Mutations in a minibinder against a HEPN domain-containing protein

The target is a HEPN domain-containing protein, or one domain of it. Its site is a largely helical surface bordered by loops, with aromatic, polar and charged side chains, and a 66-residue minibinder meets it with two helices. All structures and binding outcomes here are computed by a model, and none is measured experimentally.

Target sequence: MRRRLVRMKLNYAEALRWLEQAKHNLDVAEHILKAHFFSDTCFMAEQAAQVALKAFIIYHKKRLVWEHSVQELAKICSQYDKEFEKFIEYGKILDRYYIPTRYPDALAPPAIPCKTFTARDARDAIRFAKEILEKVKQKVEGGKANQD

Starting binder sequence: SRARRYFRRFMRRYMRRFRRRNSSSSSNGSDSSSHKMSKKDLKALKLVFSSMFPQFQLQLRYERRQ

Backbone model:
Amino acid sequence: MRRRLVRMKLNYAEALRWLEQAKHNLDVAEHILKAHFFSDTCFMAEQAAQVALKAFIIYHKKRLVWEHSVQELAKICSQYDKEFEKFIEYGKILDRYYIPTRYPDALAPPAIPCKTFTARDARDAIRFAKEILEKVKQKVEGGKANQD
Amino acid sequence: SRARRYFRRFMRRYMRRFRRRNSSSSSNGSDSSSHKMSKKDLKALKLVFSSMFPQFQLQLRYERRQ
Repeated sequence: MRRRLVRMKLNYAEALRWLEQAKHNLDVAEHILKAHFFSDTCFMAEQAAQVALKAFIIYHKKRLVWEHSVQELAKICSQYDKEFEKFIEYGKILDRYYIPTRYPDALAPPAIPCKTFTARDARDAIRFAKEILEKVKQKVEGGKANQD
Repeated sequence: SRARRYFRRFMRRYMRRFRRRNSSSSSNGSDSSSHKMSKKDLKALKLVFSSMFPQFQLQLRYERRQ
């Protein structure tokens, strides 16, 4: 039995589900941007980046990573692929837009609710999330193509 | 379920952002049950919900694998 190959196909399938979710989050961010909801756009872009990096980790690690910081997720991804190092700084910026998704003990500070977000902030957040998503797609989908 | 409780709490916190945005200019003493979101805000909220609910379901699925 090709047990290792079957496990790799399961990780790939799960990674694709998370990538599809990340693409949806980014599409929503772009719709909300057009409606001038800049802080909501930034939040959805942060969620897209977070979910995309989790997809990459699922593809490589087989286990769920209990982490919500885009910066920390990018650090973990860079341990598998150095090209992800540049996303550590993107994650530091995107983490400002995070709304706690951990269990009810919300110890980490939420996104800064009183700060005015600009259209530039929202466009930058979308750009960062899009670059992360495209890199993850390249590595996950490119890696699978050689197995068929 | 754990994800459902978390999702409700997240949406409640997220909805406060819309209420703050839409009601910041008023000092009227109307009761809290009469506050309404604009149609534009409601559409945006529905779009966010369409993303966050499936995402929480994915998270719950993987939490159970521990």

Each variant is compared with the parent sequence, the best design up to that point. Residues belong to the binder unless marked as the target's.

A44V changes a second-helix alanine that rests on target F37. The binder with A44V is predicted to bind more avidly than the parent sequence, and the mutation is kept. Valine retains target F37 and adds target I32 and D40, probably filling space that alanine leaves empty.

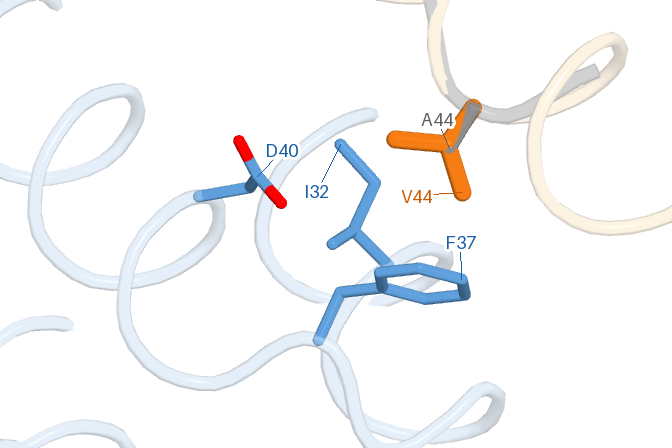
A44V is shown with target I32, F37 and D40, the old side chain in gray, the new in orange and target residues in blue. In every panel, a dashed line is a polar contact in that particular model; the text goes by what most predictions agree on, which may be fewer bonds.

The next variant combines K43E, L47S and R61K. K43 has no steady partner, L47 grazes target V28 and I32, and R61 lies near the like-charged target R17. This binder is modelled to engage far less tightly than the parent sequence. It cannot be placed reliably on the target, so contacts offer no explanation.

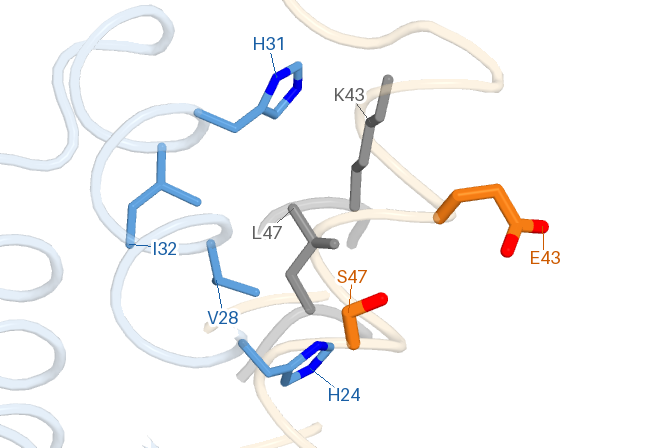
L47S and K43E are shown with target H24, V28, H31 and I32.

R9Y, R17S and L47M alter both helices. R9 hydrogen-bonds to the backbone of target P104, R17 bonds to target S39 and D40, and L47 brushes target V28 and I32. Predicted binding shows essentially no change, and the parent sequence stays. Y9 meets target T101 and R102, M47 meets target V28 and H31, and S17 loses the arginine's bonds, so gains and losses may cancel.

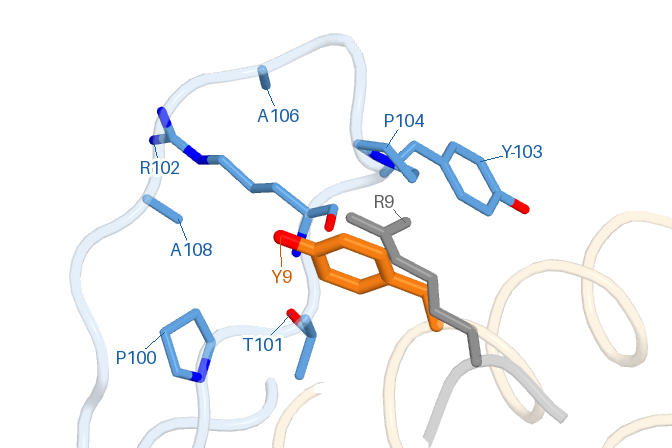
R9Y is shown with target T101, R102, Y103 and P104.

L47M is then paired with Q59G and E63L, where Q59 lies against target W18 and E63 against target W66. The computed affinity stays about where it was, and the variant is set aside. M47 again reaches target V28 and H31, G59 keeps little contact, and L63 moves to target L107. Neither combination shows a net benefit from methionine's extra reach.

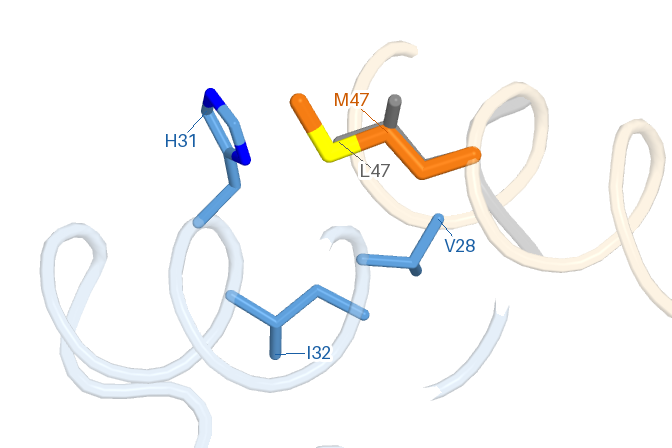
L47M is shown with target V28, H31 and I32.

F10D, S51A and Q59E come next. F10 contacts target F43 and T101, S51 hydrogen-bonds to target H24 and Q21, and Q59 touches target W18. The mutations leave a stronger predicted binder, and all three are carried forward. E59 keeps its contact and adds a salt bridge to target K54, A51 retains the backbone bond to target Q21 while fitting against target N25, and D10 only skims target H68 and Y98. The new charge pair and alanine's preference for helices may contribute, but no mutation is isolated.

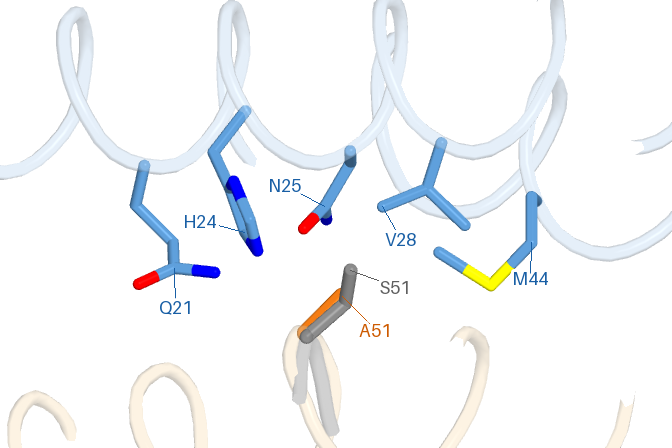
S51A is shown with target Q21, H24, N25, V28 and M44.

Another variant carries R13D, R17D and Q55N. R13 touches target I99, and R17 now bonds to the backbone of target Y97. Q55 sits against target Q21 and V51 and hydrogen-bonds to target N25 and Q47. The variant is expected to bind far less strongly than the parent sequence. No dependable bound arrangement emerges, and this result alone cannot separate the charge reversals from the shorter amide.

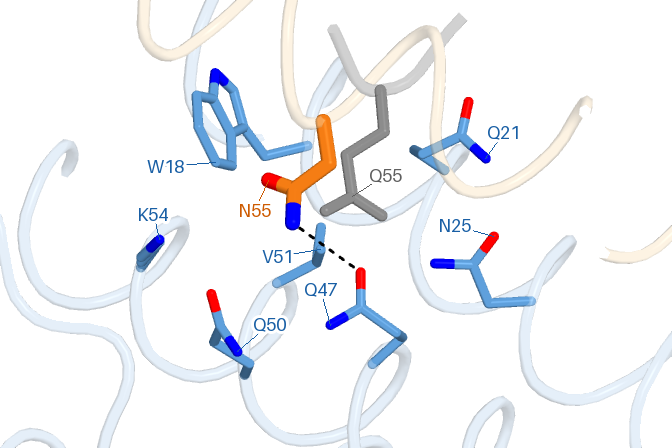
Q55N is shown with target Q21, N25, Q47 and V51.

S25R, D41E and E63H change a loop serine with no steady contact, an aspartate at the edge of target F37, and the glutamate on target W66. This binder is predicted to bind far less avidly than the parent sequence. R25 remains free, E41 rests on target F37, and H63 touches target L64 and W66. These contacts do not explain the drop.

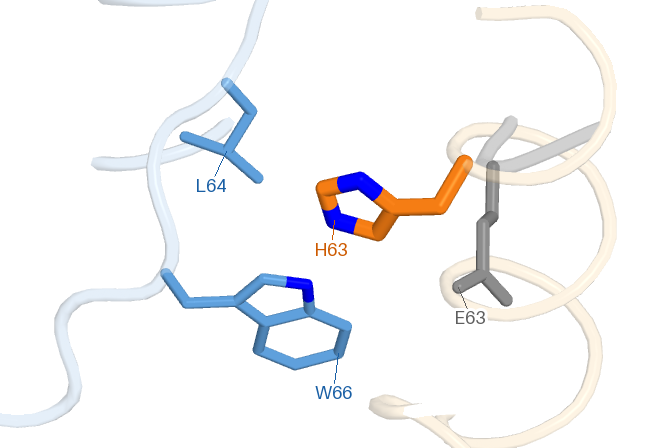
E63H is shown with target L64 and W66.

E63H alone replaces the same glutamate on target W66. The binder bearing it engages less tightly in the model than the parent sequence does. Although H63 adds target L64, contacts disappear between R2 and target W66, Y6 and target H68, and Q66 and target R63. The ring may disturb nearby packing. The loss is smaller than in the triple variant, suggesting that S25R or D41E also costs something there.

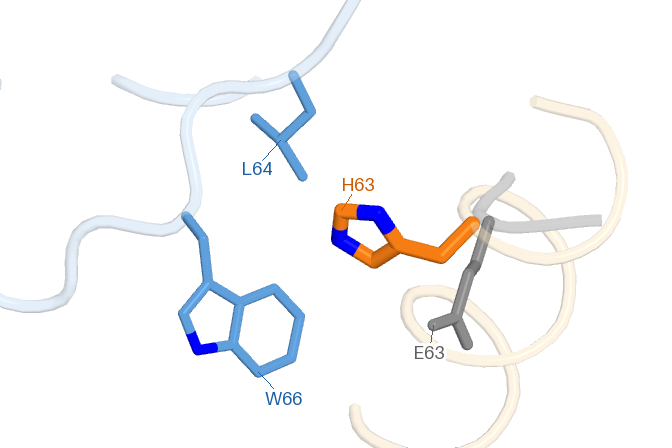
The single mutation E63H is shown with target L64 and W66.

R21E, L47K and R65H are introduced together. R21 touches target F37, hydrogen-bonds to target S39 and forms a salt bridge with target D40. L47 contacts target I32, and R65 pairs with target E14. The predicted affinity falls sharply. The binder shifts, both salt bridges vanish, K47 moves to target H31, and Q55 loses its bond to target Q47. Leaving the target's acidic groups without their arginine partners is a plausible cause.

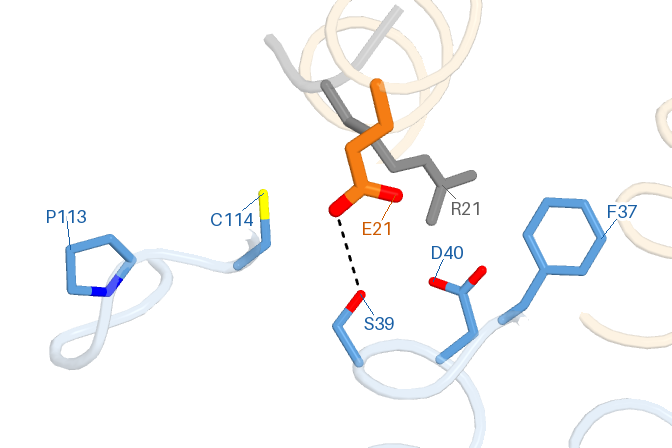
R21E is shown with target F37, S39, D40 and C114.

Q55N by itself shortens the side chain that bridges target N25 and Q47. It leaves a far weaker predicted binder, with no reliable placement. Asparagine offers the same amide with one methylene fewer, so glutamine's reach is probably needed to make both hydrogen bonds. This mutation could suffice to explain the earlier loss alongside R13D and R17D.

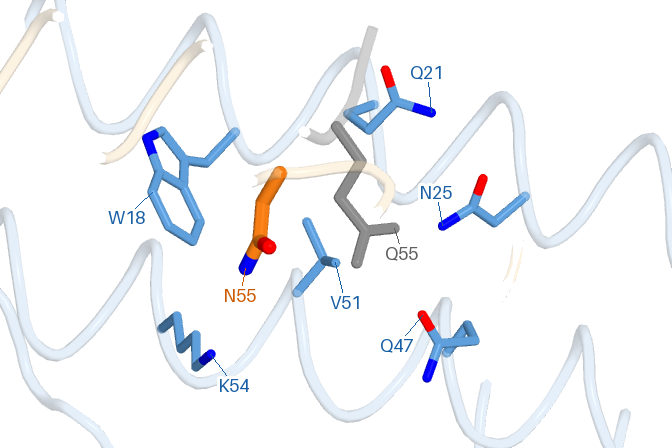
Q55N is shown with target W18, Q21, N25, Q47, V51 and K54.

Y6L, D10L and A51T follow. Y6 lies on target W66 and H68, D10 lightly touches target H68 and Y98, and A51 adjoins target Q21 and N25. The variant is computed to bind far less strongly than the parent sequence. Its bound structure is uncertain, so loss of the aromatic ring and crowding by the branched threonine remain only possibilities.

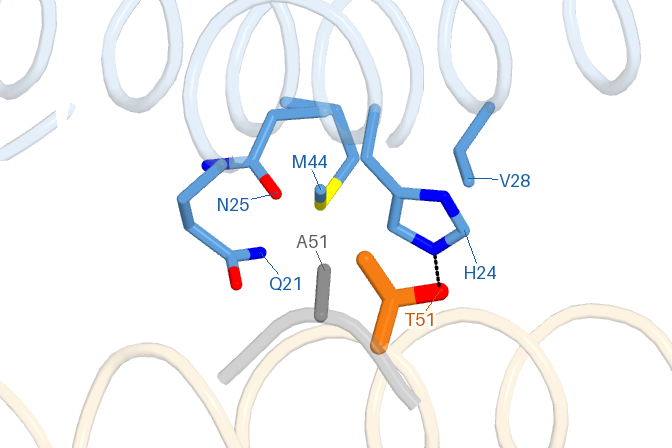
A51T is shown with target Q21, H24, N25, V28 and M44.

R2K, R17N and R21A replace first-helix arginines that contact target W66, Y97 and D40, respectively. The resulting binder is expected to bind far less avidly than the parent sequence. K2 scarcely reaches target W66, N17 touches target P104, and A21 has no steady partner. Losing the salt bridge at position 21 may be part of the cost.

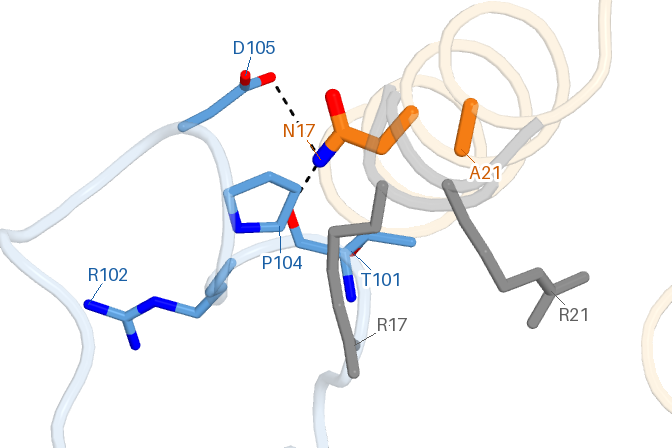
R17N and R21A are shown with target T101, R102, P104 and D105, with the old binder laid onto the new pose.

R2K and R21A are next combined with E63Q, another change facing target W66. This binder is modelled to engage far less tightly than the parent sequence. K2 and Q63 both keep target W66, while A21 again loses its contacts. That points to R21A without isolating it, and a new salt bridge from R17 to target D40 apparently cannot compensate.

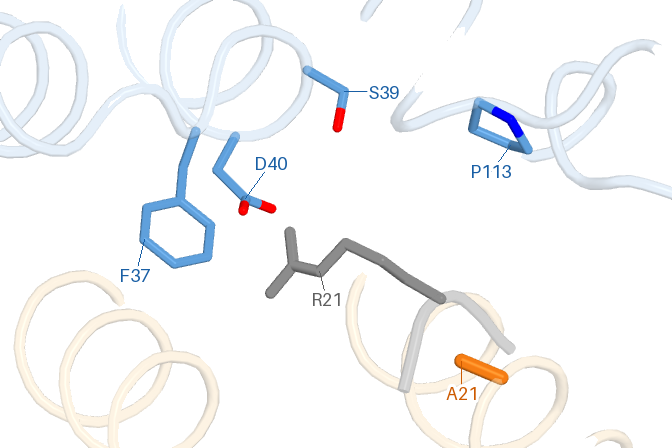
R21A is shown with target F37, S39, D40 and P113.

R13I, R17Y and Q55H change the residues that meet target I99, the target Y97 backbone, and target N25 and Q47. The computed affinity falls steeply, and no trustworthy complex results. Histidine may be unable to reproduce glutamine's bonding geometry, although the arginine replacements could also matter.

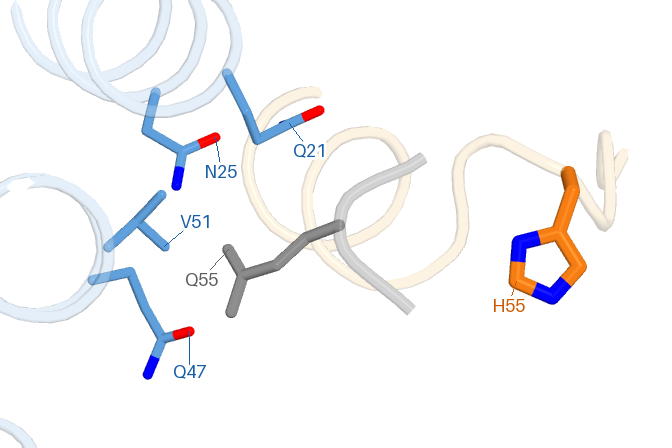
Q55H is shown with target Q21, N25, Q47 and V51, with the variant laid onto the earlier design's pose.

R17D, H35I and R61E form the next variant. Binder R17 bonds to the target Y97 backbone, loop residue H35 has no steady contact, and R61 sits near target R17. The mutations leave a stronger predicted binder, and all three are kept. E61 forms a salt bridge with target R17, D17 rests on target I99, and I35 stays free, while F18 gains target F37 and D40. Turning repulsion into attraction at position 61 is a likely reason, though it is not tested alone.

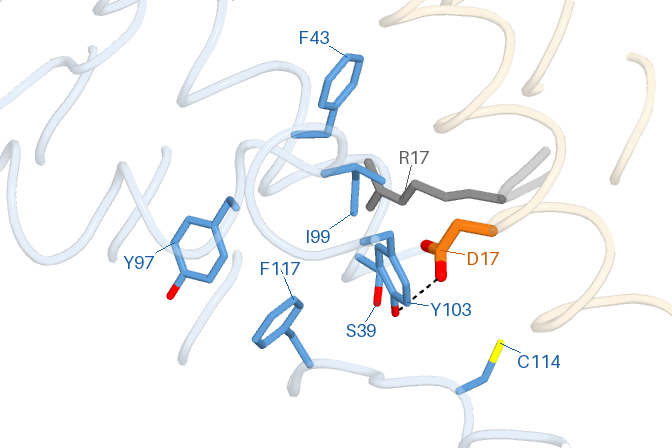
R17D is shown with target S39, F43, Y97 and I99.

R9L, Q55E and E63D alter an arginine now without a steady partner, the glutamine bonded to target N25 and Q47, and the glutamate on target W66. The variant is predicted to bind far less strongly than the parent sequence and cannot be positioned with confidence. Glutamate matches glutamine's length but adds charge and lacks its hydrogen-bond donor, which may suit this site poorly.

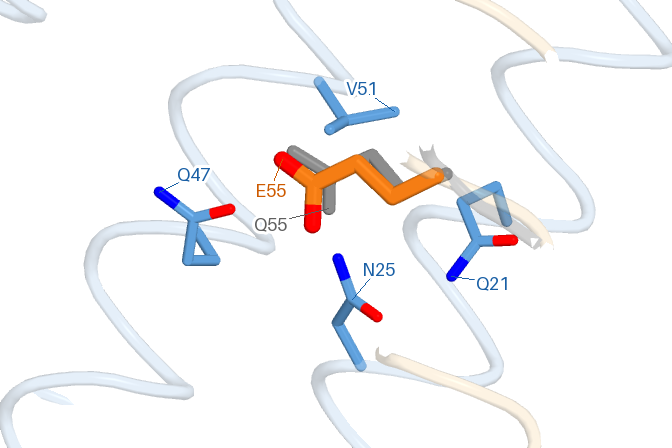
Q55E is shown with target Q21, N25, Q47 and V51.

R9D, R16W and R21V all lie in the first helix. R9 and R16 lack steady contacts, whereas R21 pairs with target D40 and touches target S39, C114 and T116. This binder is expected to bind far less avidly than the parent sequence. D9 gains target T101 and W16 gains target P109, but V21 only grazes target S39. As with the other replacements of R21, the missing salt bridge is a likely contributor.

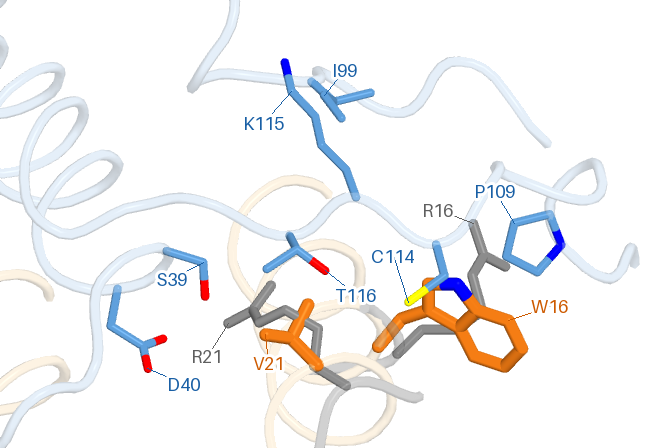
R21V and R16W are shown with target S39, D40, P109, C114 and T116.

The best design overall carries F10D, R17D, H35I, A44V, S51A, Q59E and R61E. It is predicted to bind far more strongly than the starting binder, and its interface is modelled with confidence.

Final binder sequence: SRARRYFRRDMRRYMRDFRRRNSSSSSNGSDSSSIKMSKKDLKVLKLVFSAMFPQFQLELEYERRQ

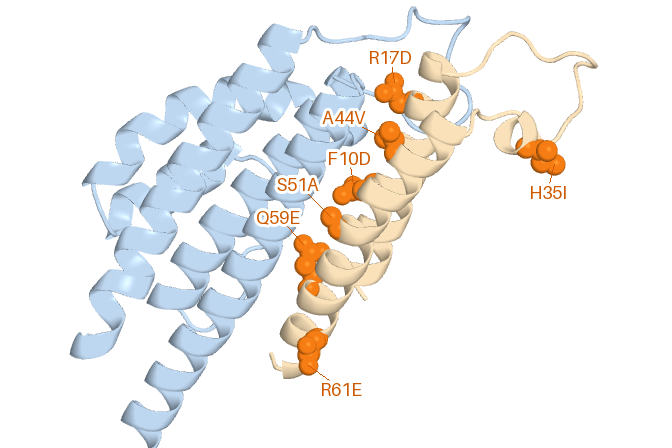
The final complex is shown with the target in pale blue, the binder in pale orange and side chains that differ from the start as orange spheres.

The predictions favor glutamine at position 55, bonded to target N25 and Q47, and arginine at 21, paired with target D40. They favor valine over alanine at 44, beside target I32 and F37. On evidence from combined mutations, they also favor a small residue at 51 and glutamates at 59 and 61, opposite target K54 and R17. Y6, Y14, M52, L58 and Y62 provide aromatic and hydrophobic packing in the model, though none is tested alone. The changes they disfavor are histidine at 63, a shorter amide at 55, and every tested combination that replaces Q55 or R21.